Researcher: The target is (3R)-hydroxymyristoyl-[acyl-carrier-protein] dehydratase from Flavobacteriales, an enzyme of fatty acid synthesis, and the design is a 65-residue minibinder.

Target sequence: MEIKEDLINIHHFLPHREPMLMADYILELTKEKVVTSFEIKEDNIFVHNDEFVEAGLIENLAQTCSSILGQSFFENPEADTKVIGFITNIKKIELFALPKTGDKIISKASLISQYENICTIFCETFNQGELLIRAEINLLFRK

Starting binder: SVDVFNEHMEKVLEKYPNRSLQHPITLFEILNRYESVASFNKEQQERLDRIKEQVRKMIEEKLAQ

Computed backbone of the complex, before any changes:
Amino acid sequence: MEIKEDLINIHHFLPHREPMLMADYILELTKEKVVTSFEIKEDNIFVHNDEFVEAGLIENLAQTCSSILGQSFFENPEADTKVIGFITNIKKIELFALPKTGDKIISKASLISQYENICTIFCETFNQGELLIRAEINLLFRK
Amino acid sequence: SVDVFNEHMEKVLEKYPNRSLQHPITLFEILNRYESVASFNKEQQERLDRIKEQVRKMIEEKLAQ
């Protein structure tokens, strides 16, 4: 691809702000997929003894997953209609490793099924290509 | 661990005072999310419940404004 340097700040897609924001940039965004990046800083609320703990990884996945719905606000900020969604549950959680302060983690969320207003999304987080955590997240949304 | 989570959420309440309604709402979401996926014993749950009660009161105060 010829244009790869446009980083989209995720706060345009989410209501979260510091210290609750657990994603930095959107790297890829389609109707069925989102990829985010996040740099783990020393003062992050989920850093303990130089490690970003499981609760932080889960929140990073949740915020990545939720940004799939935020596309309508980014593409058409003046629209009167909002998509409102929330995570109903997170399941099939597998934790393989925790990243450390200074690591840049990459999270990928892909829509695997949708029926009416319920989406199931497959999520994985990587540190330099190594899998840290994966899960399935169910979203309920309204127009 | 669960003890680490509770300790850090208490620090968030002390350090980052509520500026807008979205602040305690997103914190409440984080608390409920981790509660739903982790196992808390009685003492750990009581600690989390106290944290959640404080956040709930912050939300109510903002809604009353």

What is the site like?

Modeller: It combines a loop stretch around target P19 and M20, another carrying I45, F46 and H48, and a largely nonpolar patch of A55, I58, A62, I90 and I93 beside the acidic E59. The binder lays the first two of its three helices across it. All the complexes are computer models, so every outcome is a prediction rather than a measurement.

Researcher: What happens with Q22H and R33E in the binder?

Modeller: A large predicted loss, so the starting design stays. Binder R33 forms a salt bridge with target E59 and lies against I58, A62 and I90, while binder Q22 only grazes target P15. The variant has no reliable placement on the target. Repulsion between the new glutamate and E59 is a plausible cause, though Q22H may contribute.

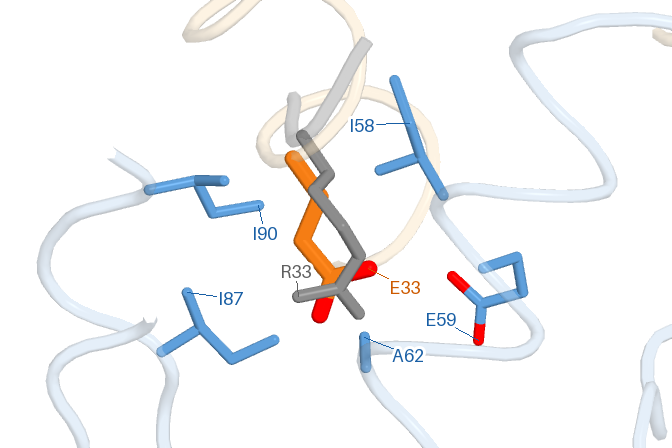
R33E is shown with target I58, E59, A62, I87 and I90, the old side chain in gray, the new in orange and target residues in blue. Only one of the repeated predictions is pictured each time, with dashes for its possible hydrogen bonds; the description keeps to bonds found in a majority of the models.

Researcher: And F5I with Y34W?

Modeller: That pair is expected to reduce affinity and is dropped. Binder position 5 keeps target F46 but loses A55, and position 34 keeps target A55 but loses I58. Both new side chains are hydrophobic, which suggests that shape matters here too.

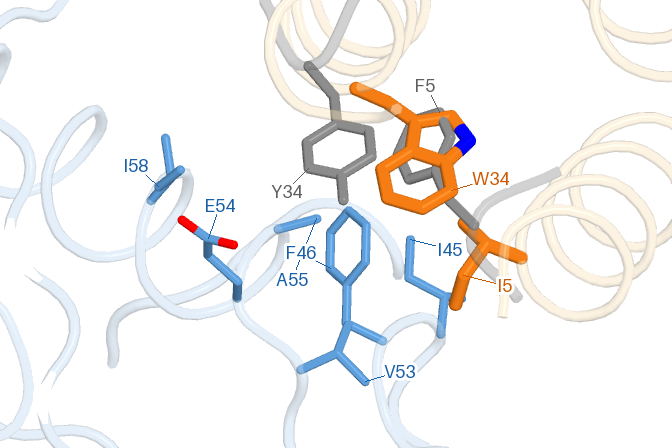
F5I and Y34W are shown with target F46, A55, I58 and their neighbours.

Researcher: What about R19M and S39N, both in binder loops?

Modeller: They are predicted to be advantageous, giving a new best design so far. Binder R19 has no lasting target contact, whereas methionine brushes target M20, and binder H23 gains a hydrogen bond to the backbone of target E18. Position 39 has no steady partner either way. A nonpolar neighbour may suit M20, but neither replacement is tested alone.

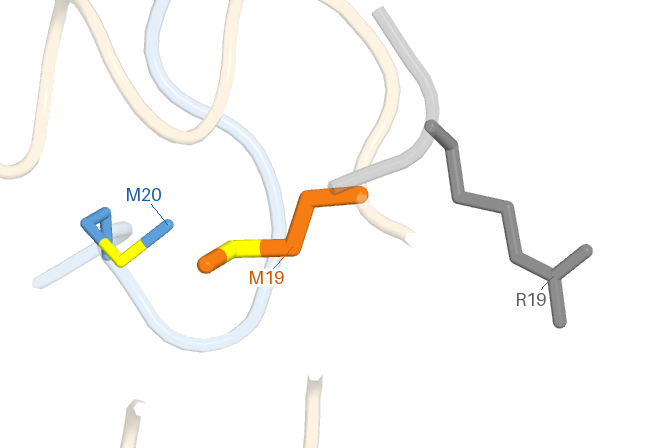
R19M is shown beside target M20.

Researcher: On that design, what do H8L and H23N do?

Modeller: They bring a large predicted gain, and both are carried forward. Binder H8 hydrogen-bonds to target H48 and the backbone of I45; leucine gives up those bonds and nestles among target F46, H48 and V53. Binder N23 preserves the histidine's bond to the target E18 backbone and its contact with M20.

Elsewhere, target F46 now meets binder I30 instead of F5, binder T26 leaves target P15, and binder E29 loses a hydrogen bond to target H16. Nonpolar packing at position 8 may outweigh the lost bonds, though N23 could share the credit.

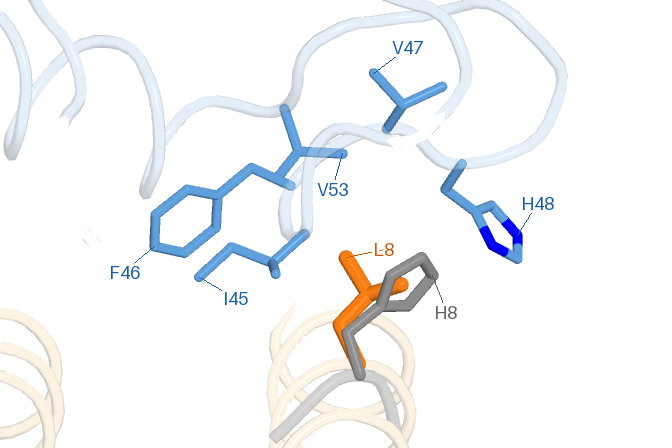
H8L is shown with target I45, F46, V47, H48 and V53.

Researcher: How do L8V and Q22E fare?

Modeller: This variant is less likely to bind, by the model, and is set aside. Valine touches target I45 and F46 but no longer H48 or V53, perhaps because it is too short. Binder E22 makes only a glancing contact with target P15, where glutamine rests against it. Nearby contacts also shift, with binder N23 losing target M20, so the cause is hard to assign.

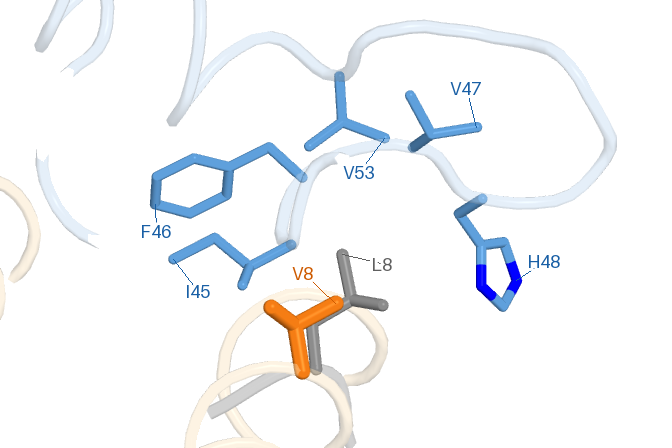
L8V is shown with target I45, F46, V47, H48 and V53.

Researcher: What about V12A with V37I?

Modeller: They are predicted to be tolerated, with no clear gain, so neither is adopted here. Alanine still reaches target I45, and binder M19 settles against target M20. Isoleucine extends position 37 from target I93 alone to I58 and I90 as well, but that broader contact brings no evident benefit.

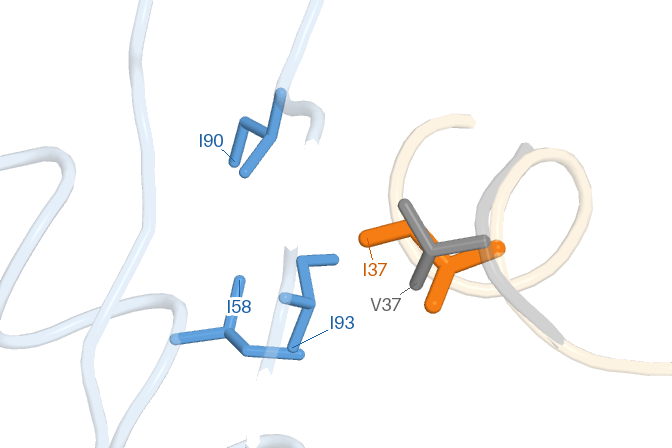
V37I is shown with target I58, I90 and I93.

Researcher: And V37I with N6L?

Modeller: Predicted affinity is about level with the best design so far. Binder I37 again spans target I58, I90 and I93. Position 6, on the binder's first helix, makes no persistent contact as asparagine or leucine, so the added hydrophobic surface seems to go unused.

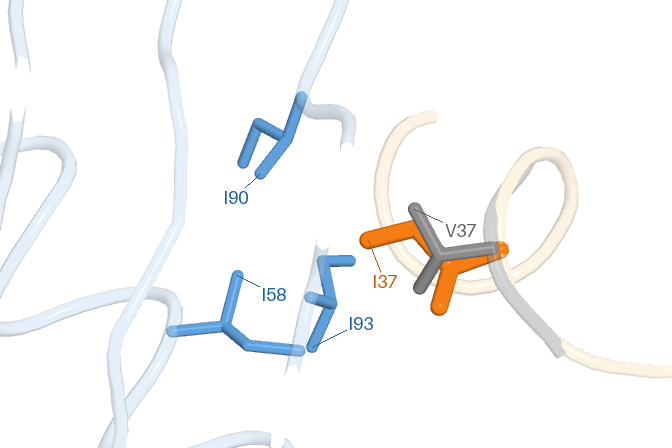
Target I58, I90 and I93 are drawn around V37I.

Researcher: Suppose V37I comes with A64S?

Modeller: No real change in affinity is expected. Isoleucine meets the same target residues, while binder position 64, at the end of the third helix, stays out of the interface with either side chain.

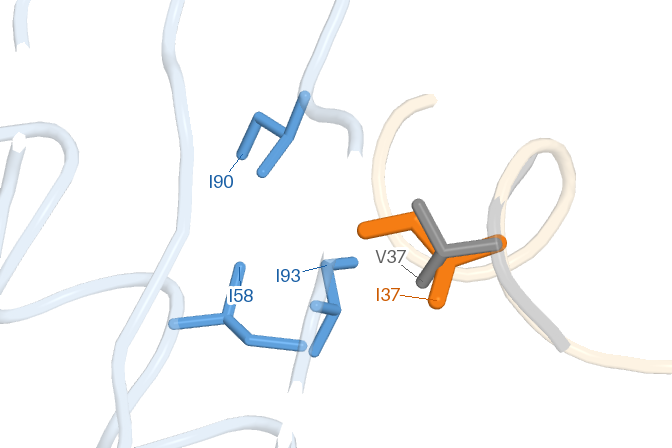
V37I appears beside target I58, I90 and I93.

Researcher: What about N6L, N18D and V37I together?

Modeller: The combination is predicted to be neutral and is not kept. Binder I37 touches target I58 and I93, this time without I90. Neither position 6 nor loop position 18 engages the target steadily, so the new negative charge has no apparent partner there.

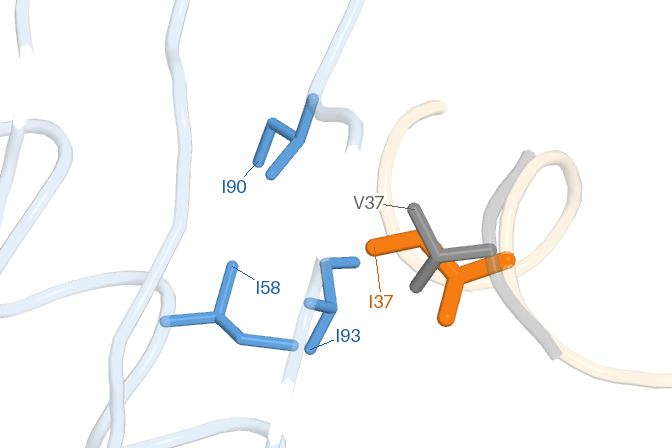
The V37I replacement is drawn with target I58, I90 and I93.

Researcher: And N6L, V12A and V37I?

Modeller: That variant is about as likely to bind, by the model, and the best design so far stands. Binder A12 keeps target I45, binder I37 meets target I58 and I93, and binder M19 leans on target M20. A methyl group appears sufficient at position 12.

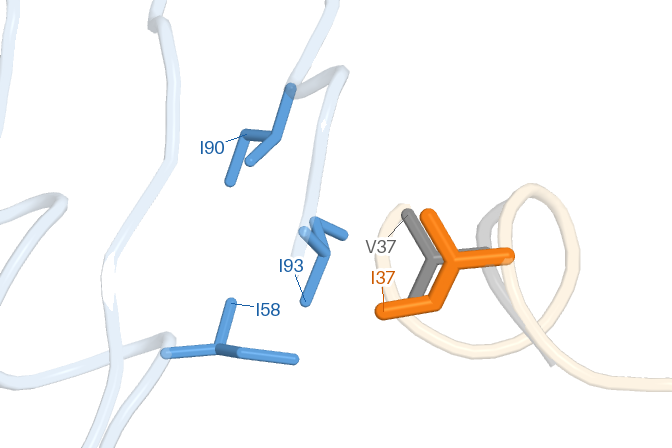
A close-up shows V37I with target I58, I90 and I93.

Researcher: What follows from I30Q and Y34F, both on the second helix?

Modeller: They are predicted to be severely damaging and are rejected. The contacts do not explain it: position 30 still touches target F46 and E59, and position 34 still touches target A55 and I58. Burying a polar amide beside F46 could be costly, as could removing the tyrosine hydroxyl, but this pair cannot separate the two.

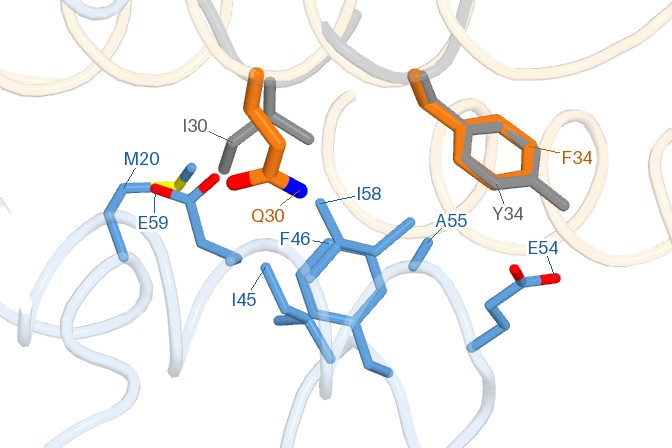
I30Q and Y34F are shown with target residues including F46, E54, A55, I58 and E59.

Researcher: How about V12I, Q22R and I30R?

Modeller: These are expected to reduce affinity sharply, and none is kept. In the best design so far, these positions rest on target I45, on P15, and on F46 and E59, respectively. The variant yields no dependable bound arrangement to compare. A long, charged arginine may fit poorly at position 30 even with E59 nearby, though the other replacements could also be responsible.

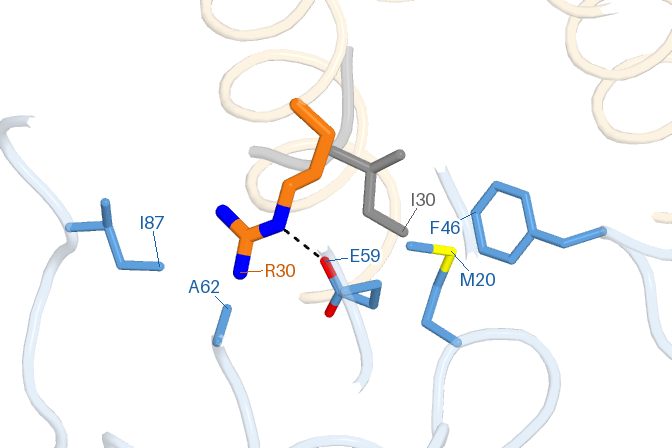
I30R is shown with target M20, F46, E59, A62 and I87.

Researcher: What do V12A, P24A and V37I give?

Modeller: A predicted gain, and all three enter the best design so far. Binder A12 holds target I45, binder I37 covers target I58, I90 and I93, and binder M19 sits against target M20. Since V12A and V37I make those contacts without a gain on their own, P24A makes the difference in this background. Position 24 has no steady target contact, so my inference is that removing proline helps the second helix adopt a suitable shape.

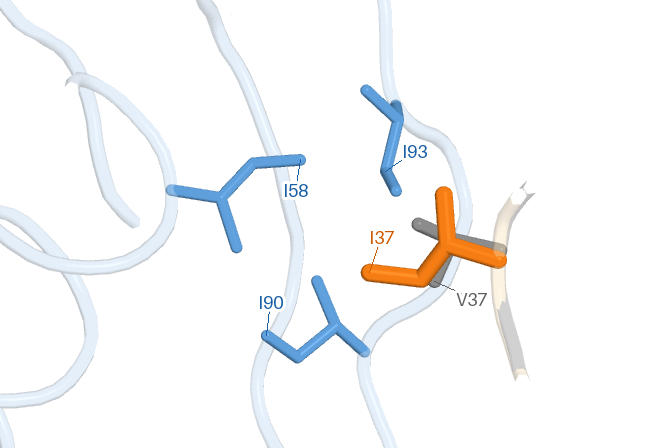
V37I is drawn alongside target I58, I90 and I93.

Researcher: From there, what about K15E and L27V?

Modeller: Both are predicted to be tolerated, but bring no advantage and are left out. Binder K15 only skims target D43, and glutamate loses that touch. Valine at position 27 still meets target M20, so a smaller nonpolar side chain seems adequate.

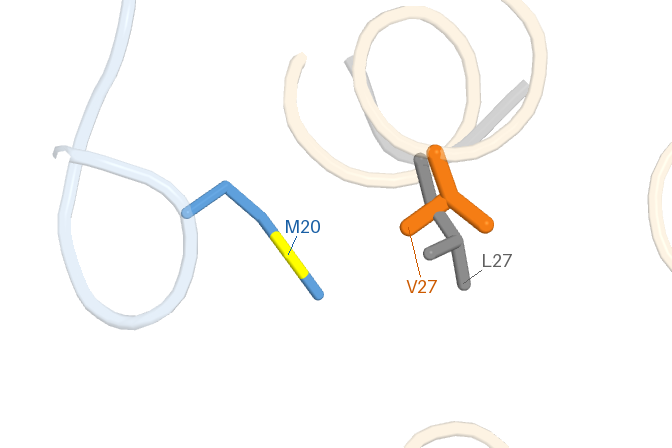
L27V is shown beside target M20.

Researcher: And N23D with R33E?

Modeller: This is a predicted loss, so it is discarded. Binder D23 stays against target M20 but loses the hydrogen bond to the E18 backbone, possibly because aspartate lacks asparagine's donor group. Binder E33 trades the salt bridge for a like charge near target E59, and loses contact with A62 and I90. Either change could hurt, although both variants containing R33E fare poorly.

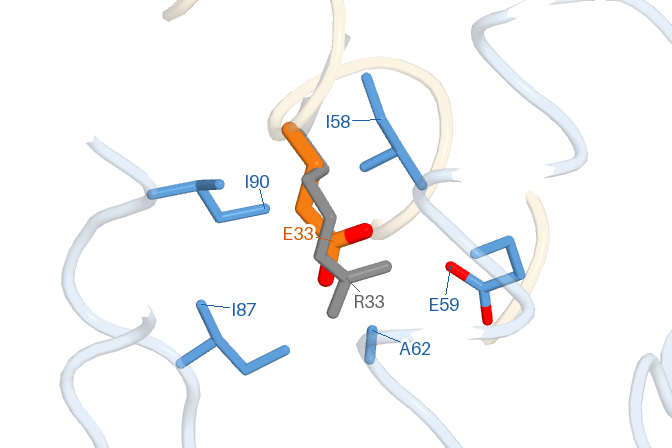
R33E is shown with target I58, E59, A62, I87 and I90.

Researcher: What happens with M19F and R33Y?

Modeller: The variant is far less likely to bind, by the model, and is not retained. Binder F19 adds target P19 to its contact with M20. Binder Y33 lies against target I58 and I90 but cannot form the salt bridge with E59. Its neighbours also suffer: binder Y34 loses a hydrogen bond to target E54, and both Y34 and I37 lose target I58. The ring may be displacing them, though M19F cannot be cleared.

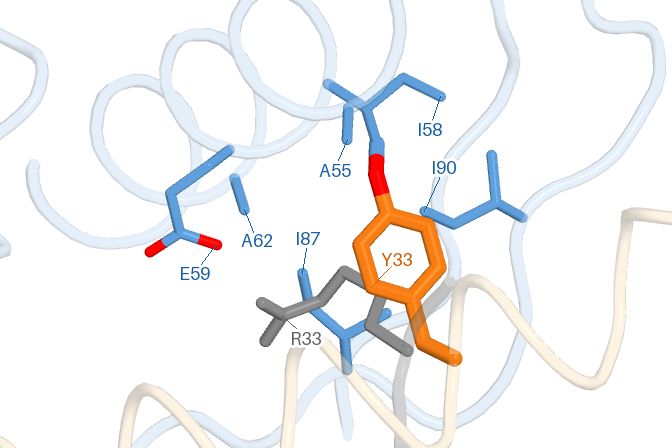
R33Y is shown with target A55, I58, E59, A62, I87 and I90.

Researcher: What about I37V with E43K?

Modeller: Predicted affinity hardly moves, and the binder keeps I37. Valine retreats to target I93, giving up I58 and I90, while position 43 on the binder's third helix has no stable target contact with either charge. This supports the idea that isoleucine's extra reach is optional.

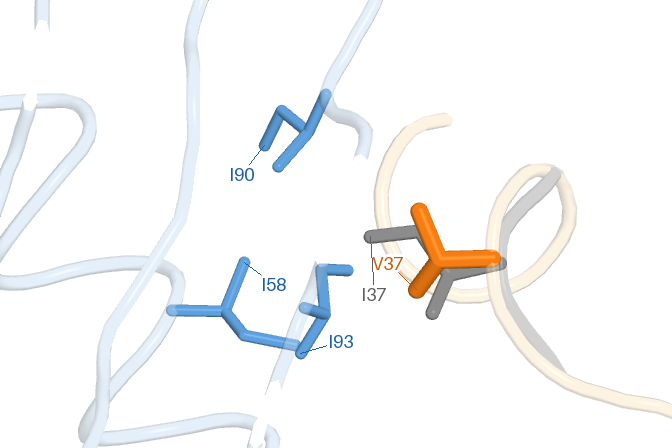
I37V is shown with target I58, I90 and I93.

Researcher: And L8P with N39G?

Modeller: They are predicted to be highly damaging and are dropped. Proline retains target H48 but loses F46 and V53, and it probably disturbs the first helix because it lacks a backbone hydrogen-bond donor. Binder position 39 remains off the interface, although glycine could loosen that loop.

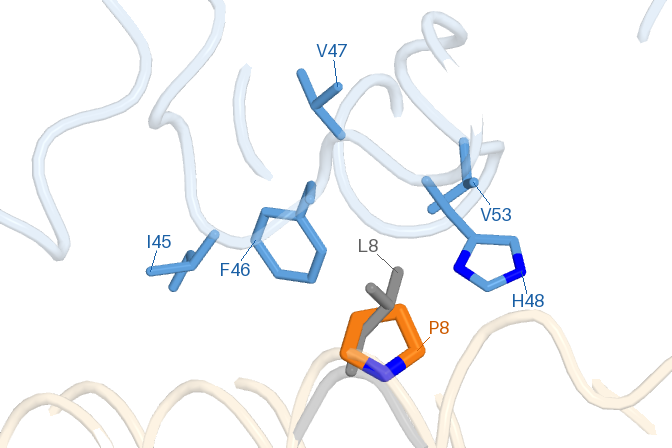
L8P is shown with target I45, F46, V47, H48 and V53.

Researcher: Which design is best overall?

Modeller: The one carrying H8L, V12A, R19M, H23N, P24A, V37I and S39N. Together they are expected to enhance affinity greatly over the start, and the interface is modelled with confidence.

Final binder: SVDVFNELMEKALEKYPNMSLQNAITLFEILNRYESIANFNKEQQERLDRIKEQVRKMIEEKLAQ

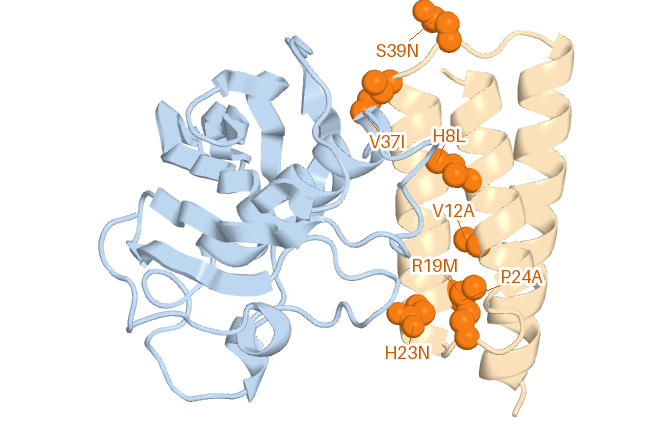
The final complex shows the target in pale blue and the binder in pale orange, with side chains that differ from the start as orange spheres.

Researcher: So what does this target want from a binder?

Modeller: The predictions favor a fitted hydrophobic face with a few well-placed polar groups. That means leucine at binder position 8 against target F46, H48 and V53, isoleucine at 30 against target F46 and E59, and tyrosine at 34 over target A55 and I58, bonding to E54. They favor arginine at 33 to pair with target E59, and asparagine at 23 to bond with the target E18 backbone. Methionine at 19, beside target M20, and alanine rather than proline at 24 also accompany predicted gains.

There is latitude for alanine or valine at binder position 12, leucine or valine at 27, and valine or isoleucine at 37. The predictions argue against valine or proline at 8, glutamine or arginine at 30, glutamate or tyrosine at 33, aspartate at 23, and exchanging the aromatics at 5 and 34, though each of those warnings comes from replacements made in combination.